# Reshaping a minibinder against nematocyst expressed protein 6

A glutamate flanked by histidines, the signature of a zinc peptidase, marked the site on this target, the peptidase M12A domain of nematocyst expressed protein 6.

Target sequence: RAALRDRYLWPQGKIPYTFSDDIDQAGRELAERAMNHWMSRTCLRFSPRRREHAYIEFQYDGRCRARVGYTGEARQKVSIGSALDPCPLGSVIHELGHGIGFFHEHSRPDRDEYVNINVNNMREGAESNFRKDNGYFVDSRGQDYDYGSIMHYSKYQGNNAFNAVVMEPIQRGAEIGQRDGLSAGDIRQTNLMYKCN

Starting minibinder, 88 residues: SRDEELMALFRRHVQIVRANIAKDSPEDAANMNDLELAFFLYVPLRQAGIDDDDPRGEPDPDNPFGRASSAEIDEGLAAVDLFMKQQQ

All structures and binding outcomes here were computed predictions, with no affinity measurements behind them.

The glutamate was the target's Glu95, and an acidic binder loop, Asp51 to Asp54, ran close by. The binder's third helix lay against target residues including Tyr8, Phe103 and Phe137, while its fourth met Arg131, Tyr136 and Phe137. Each round changed the best design so far, called the reference, and was compared with it.

## Round 1: D81N

D81N was evaluated, and this binder was predicted to bind about as strongly as the starting reference. In helix 4, Asp81 had only grazed the target's Asn134 and Tyr136. The neutral amide formed a hydrogen bond to Asn134 without evident benefit, and the change was dropped.

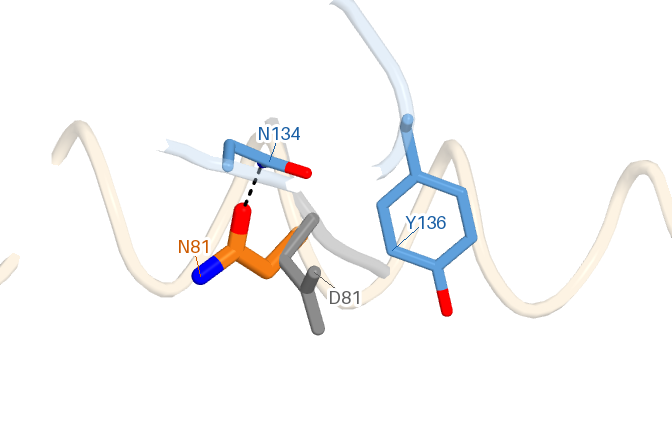
D81N beside target Asn134 and Tyr136, with the old side chain gray, the new one orange and target residues blue. Dashes in these pictures mark polar contacts in a single prediction; the description keeps to bonds found in a majority of the models.

## Round 2: F40K and S70P

For the variant with F40K and S70P, predicted affinity was similar to the reference's. In helix 3, Phe40 had rested on target Thr71; lysine hydrogen-bonded to that residue's backbone and formed a salt bridge with Glu73. Pro70, in helix 4, preserved a backbone hydrogen bond to target Arg131. Neither change was kept.

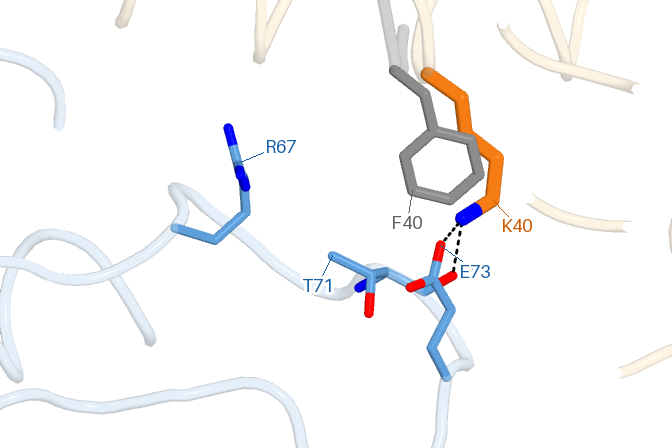
F40K with target Arg67, Thr71 and Glu73.

## Round 3: F40L and D53S

Binding was modelled for F40L with D53S, and the result was a loss. Leu40 had no lasting target contact. In the loop, Ser53 gave up aspartate's hydrogen bond to target Ser91 and salt bridge with Arg179, meeting Arg63 and Cys64 instead, and the binder shifted on the target. Either change could have been responsible.

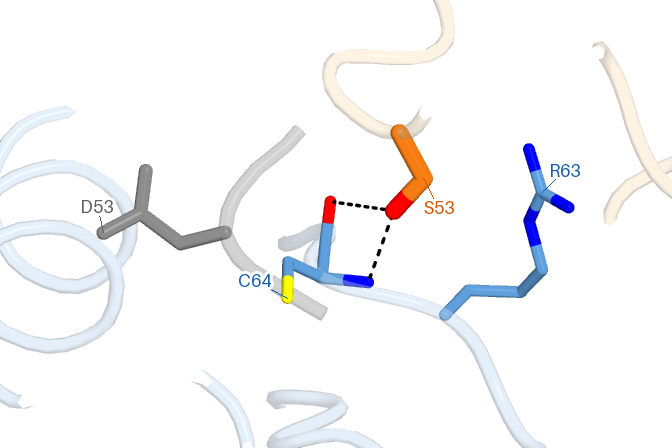
D53S near target Arg63 and Cys64, with the old binder overlaid on the new pose.

## Round 4: F39L

F39L amounted to a large predicted setback. From helix 3, Phe39 had touched the target's Leu4, Tyr8 and Phe137, whereas leucine reached only the last two. Since leucine is also hydrophobic, this single change suggested that the patch needed the reach and flat face of a ring.

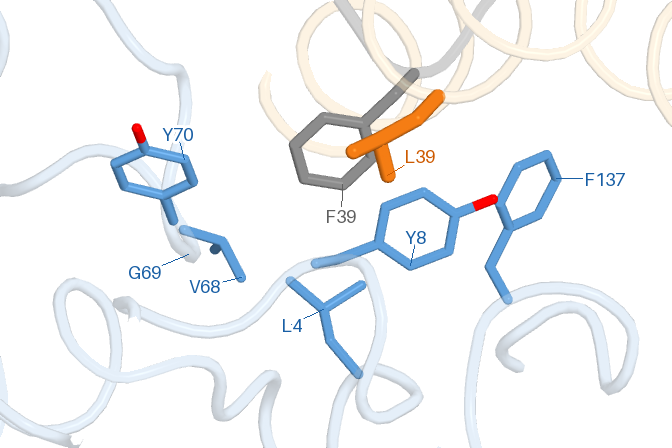
F39L among target residues including Leu4, Tyr8 and Phe137.

## Round 5: F40K

Evaluated alone, F40K was predicted to bind slightly more strongly than the reference. Lysine lay against target Thr71 as phenylalanine had, while adding a hydrogen bond to its backbone and a salt bridge with Glu73. A long chain with a positive tip plausibly suited this polar loop. The variant became the reference.

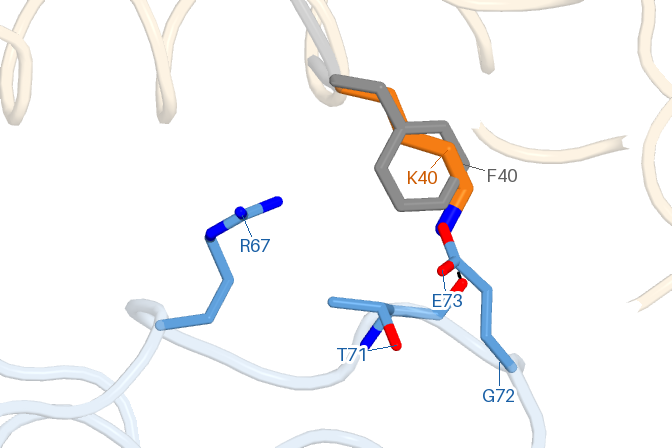
F40K beside target Arg67, Thr71, Gly72 and Glu73.

## Round 6: P44Y and S70P

With P44Y and S70P, computed affinity was slightly higher. Pro44, in helix 3, had lacked a steady partner, but tyrosine settled against target Arg67. Pro70 retained the backbone hydrogen bond to target Arg131 and lost serine's side-chain bond. Aromatic rings pair well with arginine, although the two changes could not be credited separately. Both joined F40K in the reference.

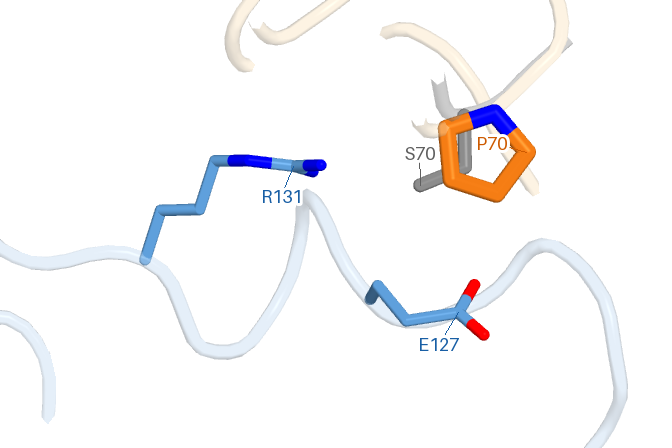
S70P next to target Glu127 and Arg131.

## Round 7: D28Q, R46L and M84W

When binding was modelled for D28Q, R46L and M84W, the result was a heavy loss. In helix 3, Leu46 still touched target Phe103 but lacked arginine's hydrogen bond to Ser107 and salt bridge with Asp133. Position 28, in helix 2, moved from target His53 to Gly72 and Glu73. Trp84, in helix 4, kept methionine's target partners, Tyr136 and Phe137. No single culprit could be identified.

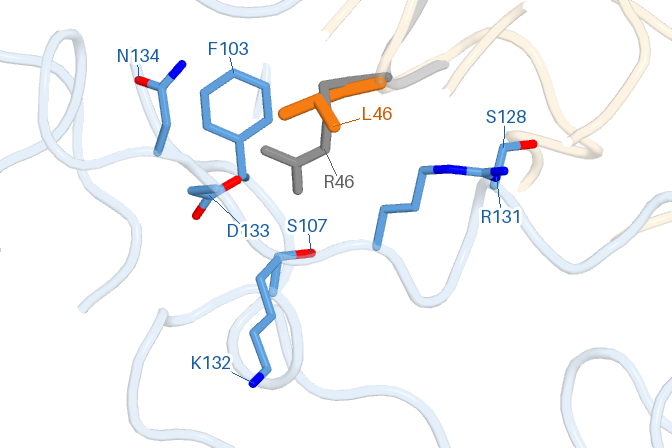
R46L amid target residues including Phe103, Ser107 and Asp133.

## Round 8: I50P

In summary, I50P was predicted to be neutral. The loop isoleucine had leaned on target Arg123 and Ala126, and proline replaced those contacts with a backbone hydrogen bond to Asn129. The exchange appeared even, and Ile50 stayed.

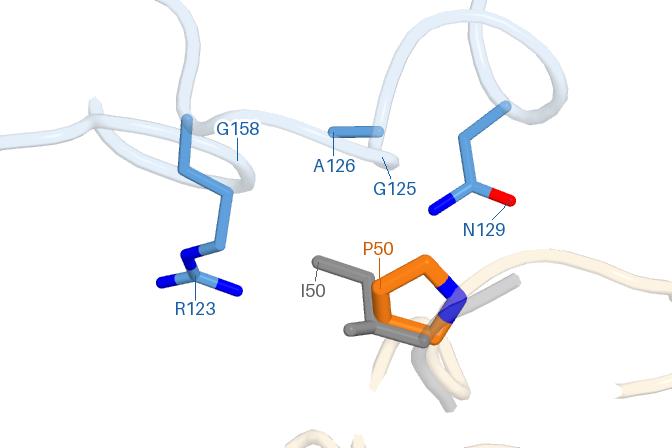
I50P near target Arg123, Ala126 and Asn129.

## Round 9: R46M, I73V and D81N

R46M, I73V and D81N were evaluated together, and this binder was predicted to bind more strongly than the reference. Met46 surrendered arginine's polar bonds and nestled against the target's Phe103, Arg131 and Asp133. In helix 4, Val73 maintained isoleucine's contact with target Arg131, while Asn81 kept a hydrogen bond to Asn134 and added packing against Tyr136.

Flexible, unbranched methionine may have fitted better than arginine or leucine, but no variant isolated its effect. All three changes were carried forward.

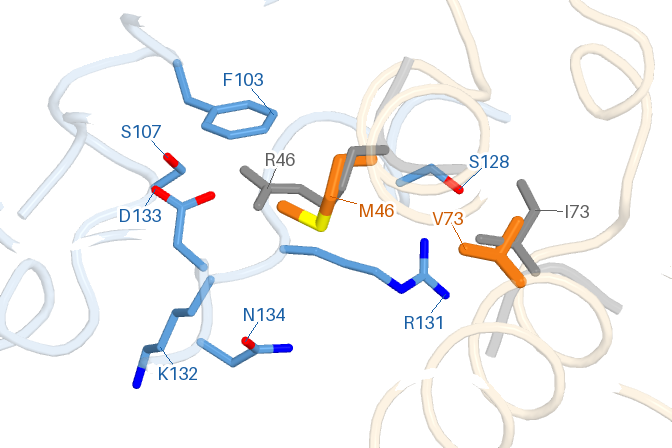
R46M and I73V with target residues including Phe103, Arg131 and Asp133.

## Round 10: D24F and A48H

The variant with D24F and A48H had a predicted affinity similar to the reference's. In helix 1, Asp24 had brushed target Arg75, and phenylalanine found no stable partner. In the loop, His48 turned alanine's marginal contact with target Ser128 into packing and a hydrogen bond. Other contacts came and went, and the reference stood.

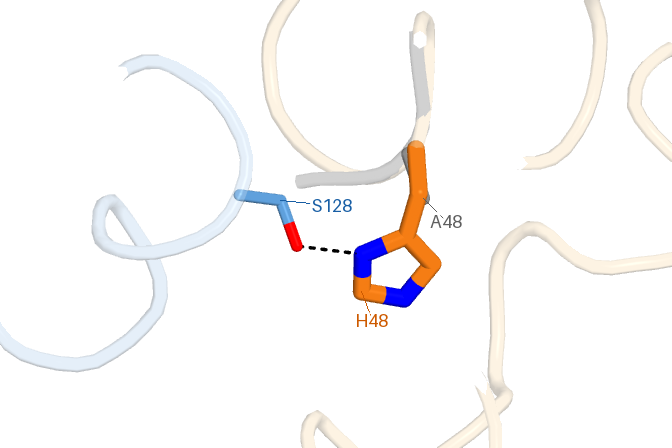
A48H beside target Ser128.

## Round 11: K40A, P70S and V73I

Binding was computed for K40A, P70S and V73I, and the result was parity with the reference. Ala40 lost the target's Thr71 and Glu73. Ser70 regained a side-chain hydrogen bond to target Arg131, which Ile73 touched as valine had. Either the effects offset one another or each was small, and none of the changes was adopted.

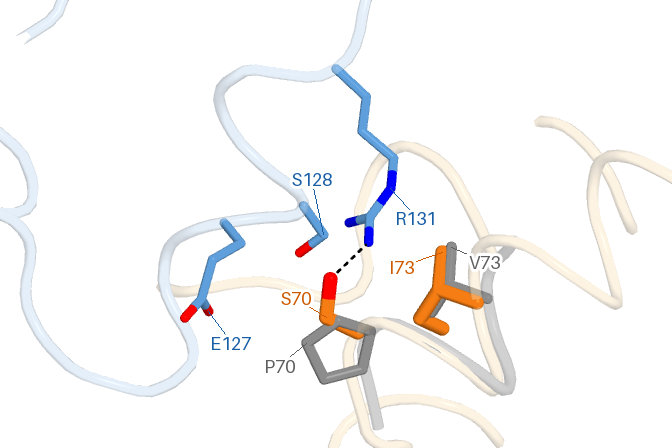
P70S and V73I near target Glu127, Ser128 and Arg131.

## Round 12: A38W and V73Y

A38W with V73Y added up to a severe predicted setback. Tyr73 lay against target Ser128 instead of valine's partner, Arg131, perhaps because the ring was too large for the old spot. In helix 3, Trp38 only skimmed target Phe137, as alanine had. Added bulk at either position might have hurt, and the contacts did not explain so large a drop.

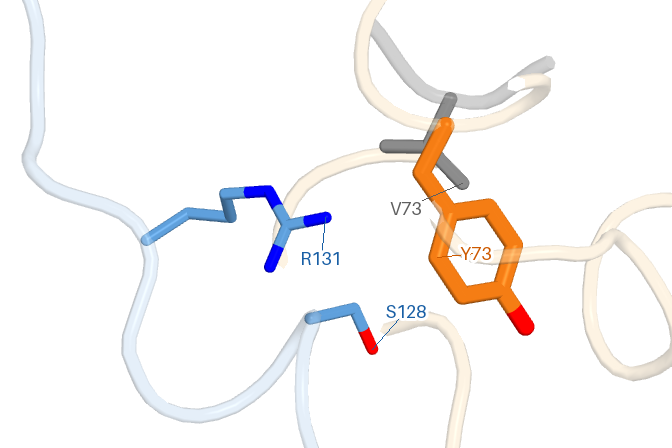
V73Y with target Ser128 and Arg131.

## Round 13: D28I, Y42I and M46L

On evaluation, the binder with D28I, Y42I and M46L was predicted to bind far more weakly. Ile28 lost hydrogen bonds to target His53 and the Ala74 backbone. In helix 3, Ile42 lost tyrosine's contact with target Phe103 and its bonds to Asp133 and the Asn134 backbone. Leu46 kept only Phe103 of methionine's three target partners. Leucine at 46 had now appeared in two large losses, both of which also removed Asp28.

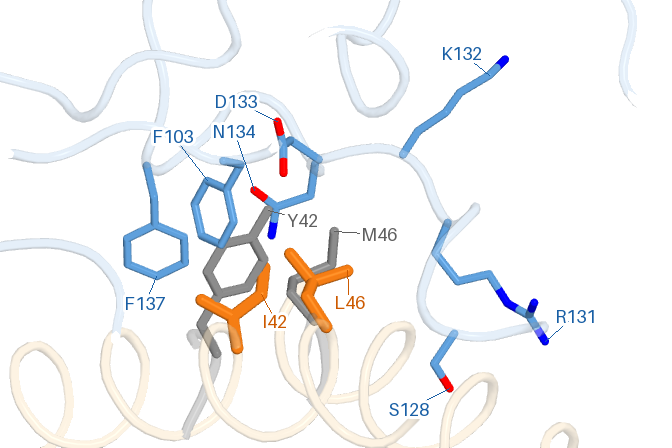
M46L and Y42I among target residues including Phe103, Asp133, Asn134 and Phe137.

## Round 14: Y42F and K85V

For Y42F with K85V, modelled affinity was similar to the reference's. Without a hydroxyl, Phe42 made neither of tyrosine's hydrogen bonds, yet it still sat against target Phe103, Asn134 and Phe137. Position 85, in helix 4, remained at the fringe of target Tyr136. The hydroxyl seemed dispensable, but the reference was retained.

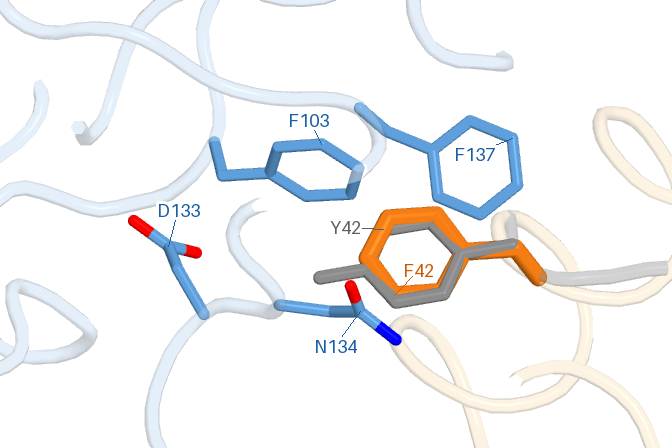
Y42F against target Phe103, Asp133, Asn134 and Phe137.

## Round 15: L35W and E58W

Binding was examined for L35W with E58W, and the prediction was a loss. In helix 3, Trp35 gave up leucine's contact with target Arg7. In the loop, Glu58 had hardly reached target Arg63, and Trp58 bonded to it only through the binder's backbone. Neither large ring found steady packing on the target, which may have made both poor trades.

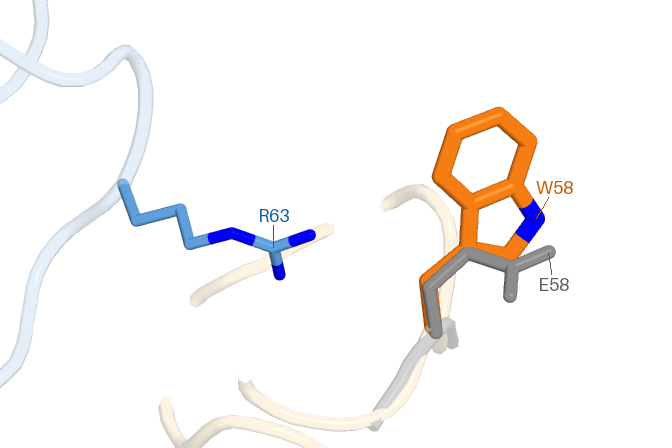
E58W beside target Arg63.

## Round 16: P70N and N81D

Taken together, P70N and N81D were neutral for predicted binding. Asn70 hydrogen-bonded to target Glu127, where proline had packed, and kept the backbone bond to Arg131. Asp81 stayed against target Tyr136 but lost the bond to Asn134. Both positions appeared tolerant, and the reference was unchanged.

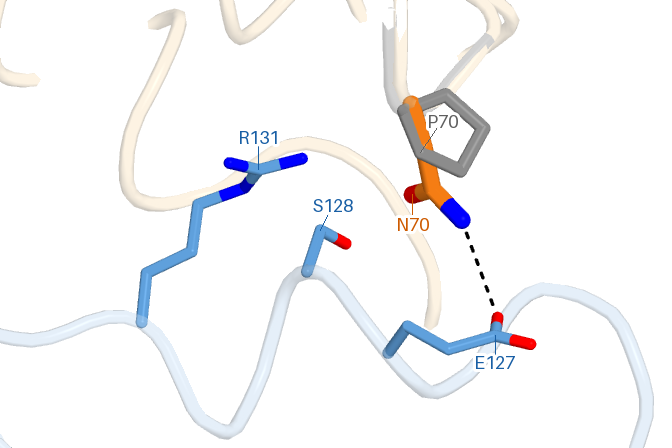
P70N near target Glu127, Ser128 and Arg131.

## Round 17: D74N and N81D

D74N and N81D were evaluated, and predicted binding was probably weaker than the reference's. In helix 4, Asn74 reduced a salt bridge with target Arg131 to a hydrogen bond. Asp81 this time held target Asn134 and lost Tyr136. Since N81D had been tolerated in the previous round, the missing charge at 74 was the likelier cause of any decline.

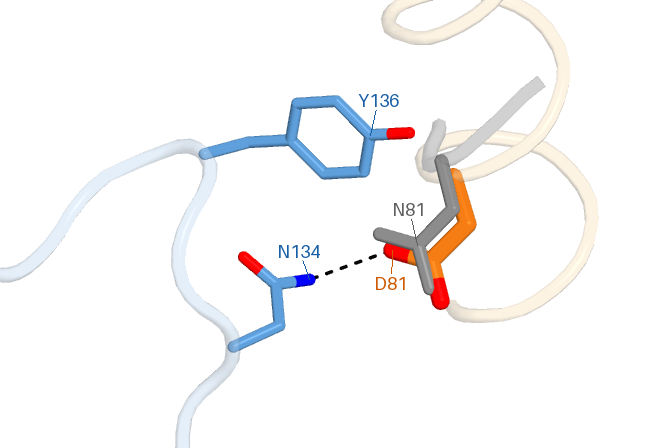
N81D with target Asn134 and Tyr136.

## Round 18: Y42F and V80I

The variant with Y42F and V80I showed computed affinity similar to the reference's. Phe42 again preserved the ring's packing without tyrosine's hydrogen bonds. In helix 4, Ile80 met target Phe137 just as valine had, so the extra carbon found no new partner. Neither change was taken up.

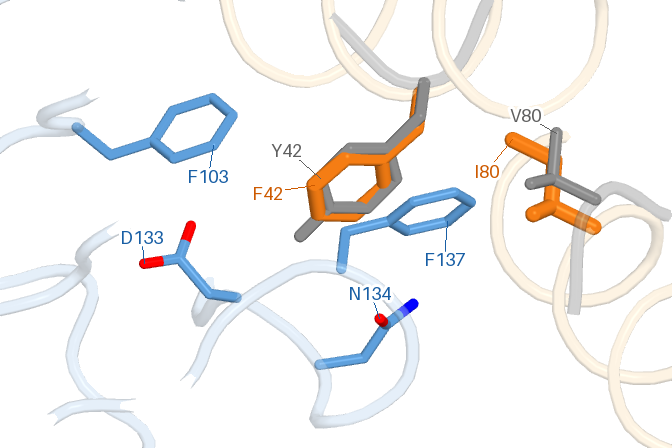
Y42F and V80I beside target Phe103, Asp133, Asn134 and Phe137.

## Round 19: Y42T

Binding was modelled for Y42T, and the result was parity with the reference. Threonine touched only target Phe137, giving up Phe103, Asp133 and Asn134. The contacts did not explain this tolerance, which showed that a well-connected residue need not be essential. Tyr42 stayed.

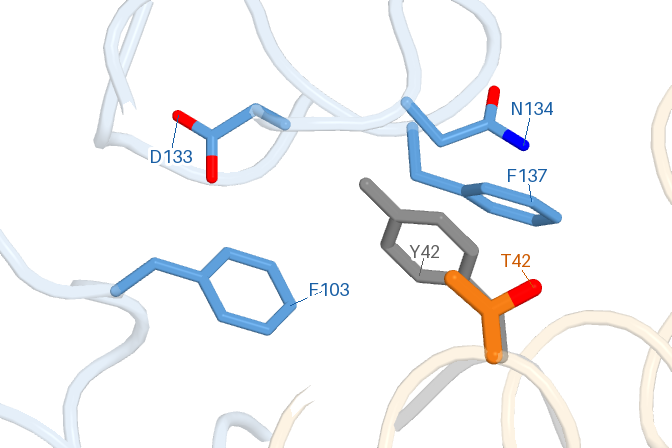
Y42T with target Phe103, Asp133, Asn134 and Phe137.

## The design with F40K, P44Y, R46M, S70P, I73V and D81N

The best design was the reference established in round 9. It was predicted to bind far better than the start, and its interface was modelled with confidence.

Final sequence: SRDEELMALFRRHVQIVRANIAKDSPEDAANMNDLELAFKLYVYLMQAGIDDDDPRGEPDPDNPFGRASPAEVDEGLAAVNLFMKQQQ

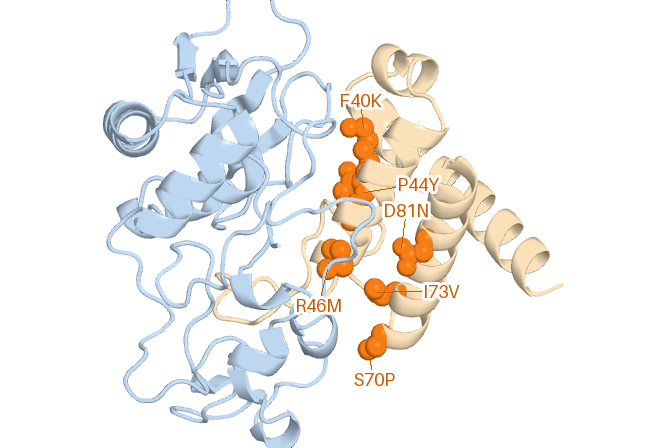
The whole final complex, with the target pale blue, the binder pale orange and side chains that differ from the start as orange spheres.

## What this target wanted from a binder

The predictions favored an interface carried by the binder's third and fourth helices, with an acidic loop between them pairing with target Arg63, Arg65 and Arg67. The clearest preference was for the ring of Phe39 against target Leu4, Tyr8 and Phe137. Lys40 near target Glu73 gave a slight benefit. Tyr44 on target Arg67 and a flexible, nonpolar Met46 beside target Phe103 were favored too, though only in combination with other changes.

In helix 4, the predictions favored valine or isoleucine at 73 and probably a negative charge at 74, both facing target Arg131. Binder positions 50, 70 and 81 allowed some variety, and 42 accepted phenylalanine or threonine.

The change most clearly disfavored was leucine at 39. The other warnings came from combined changes: replacing Asp28 or Asp53, placing leucine at 46, and introducing bulky aromatics at 35, 38, 58 or 73 all accompanied weaker predicted binding.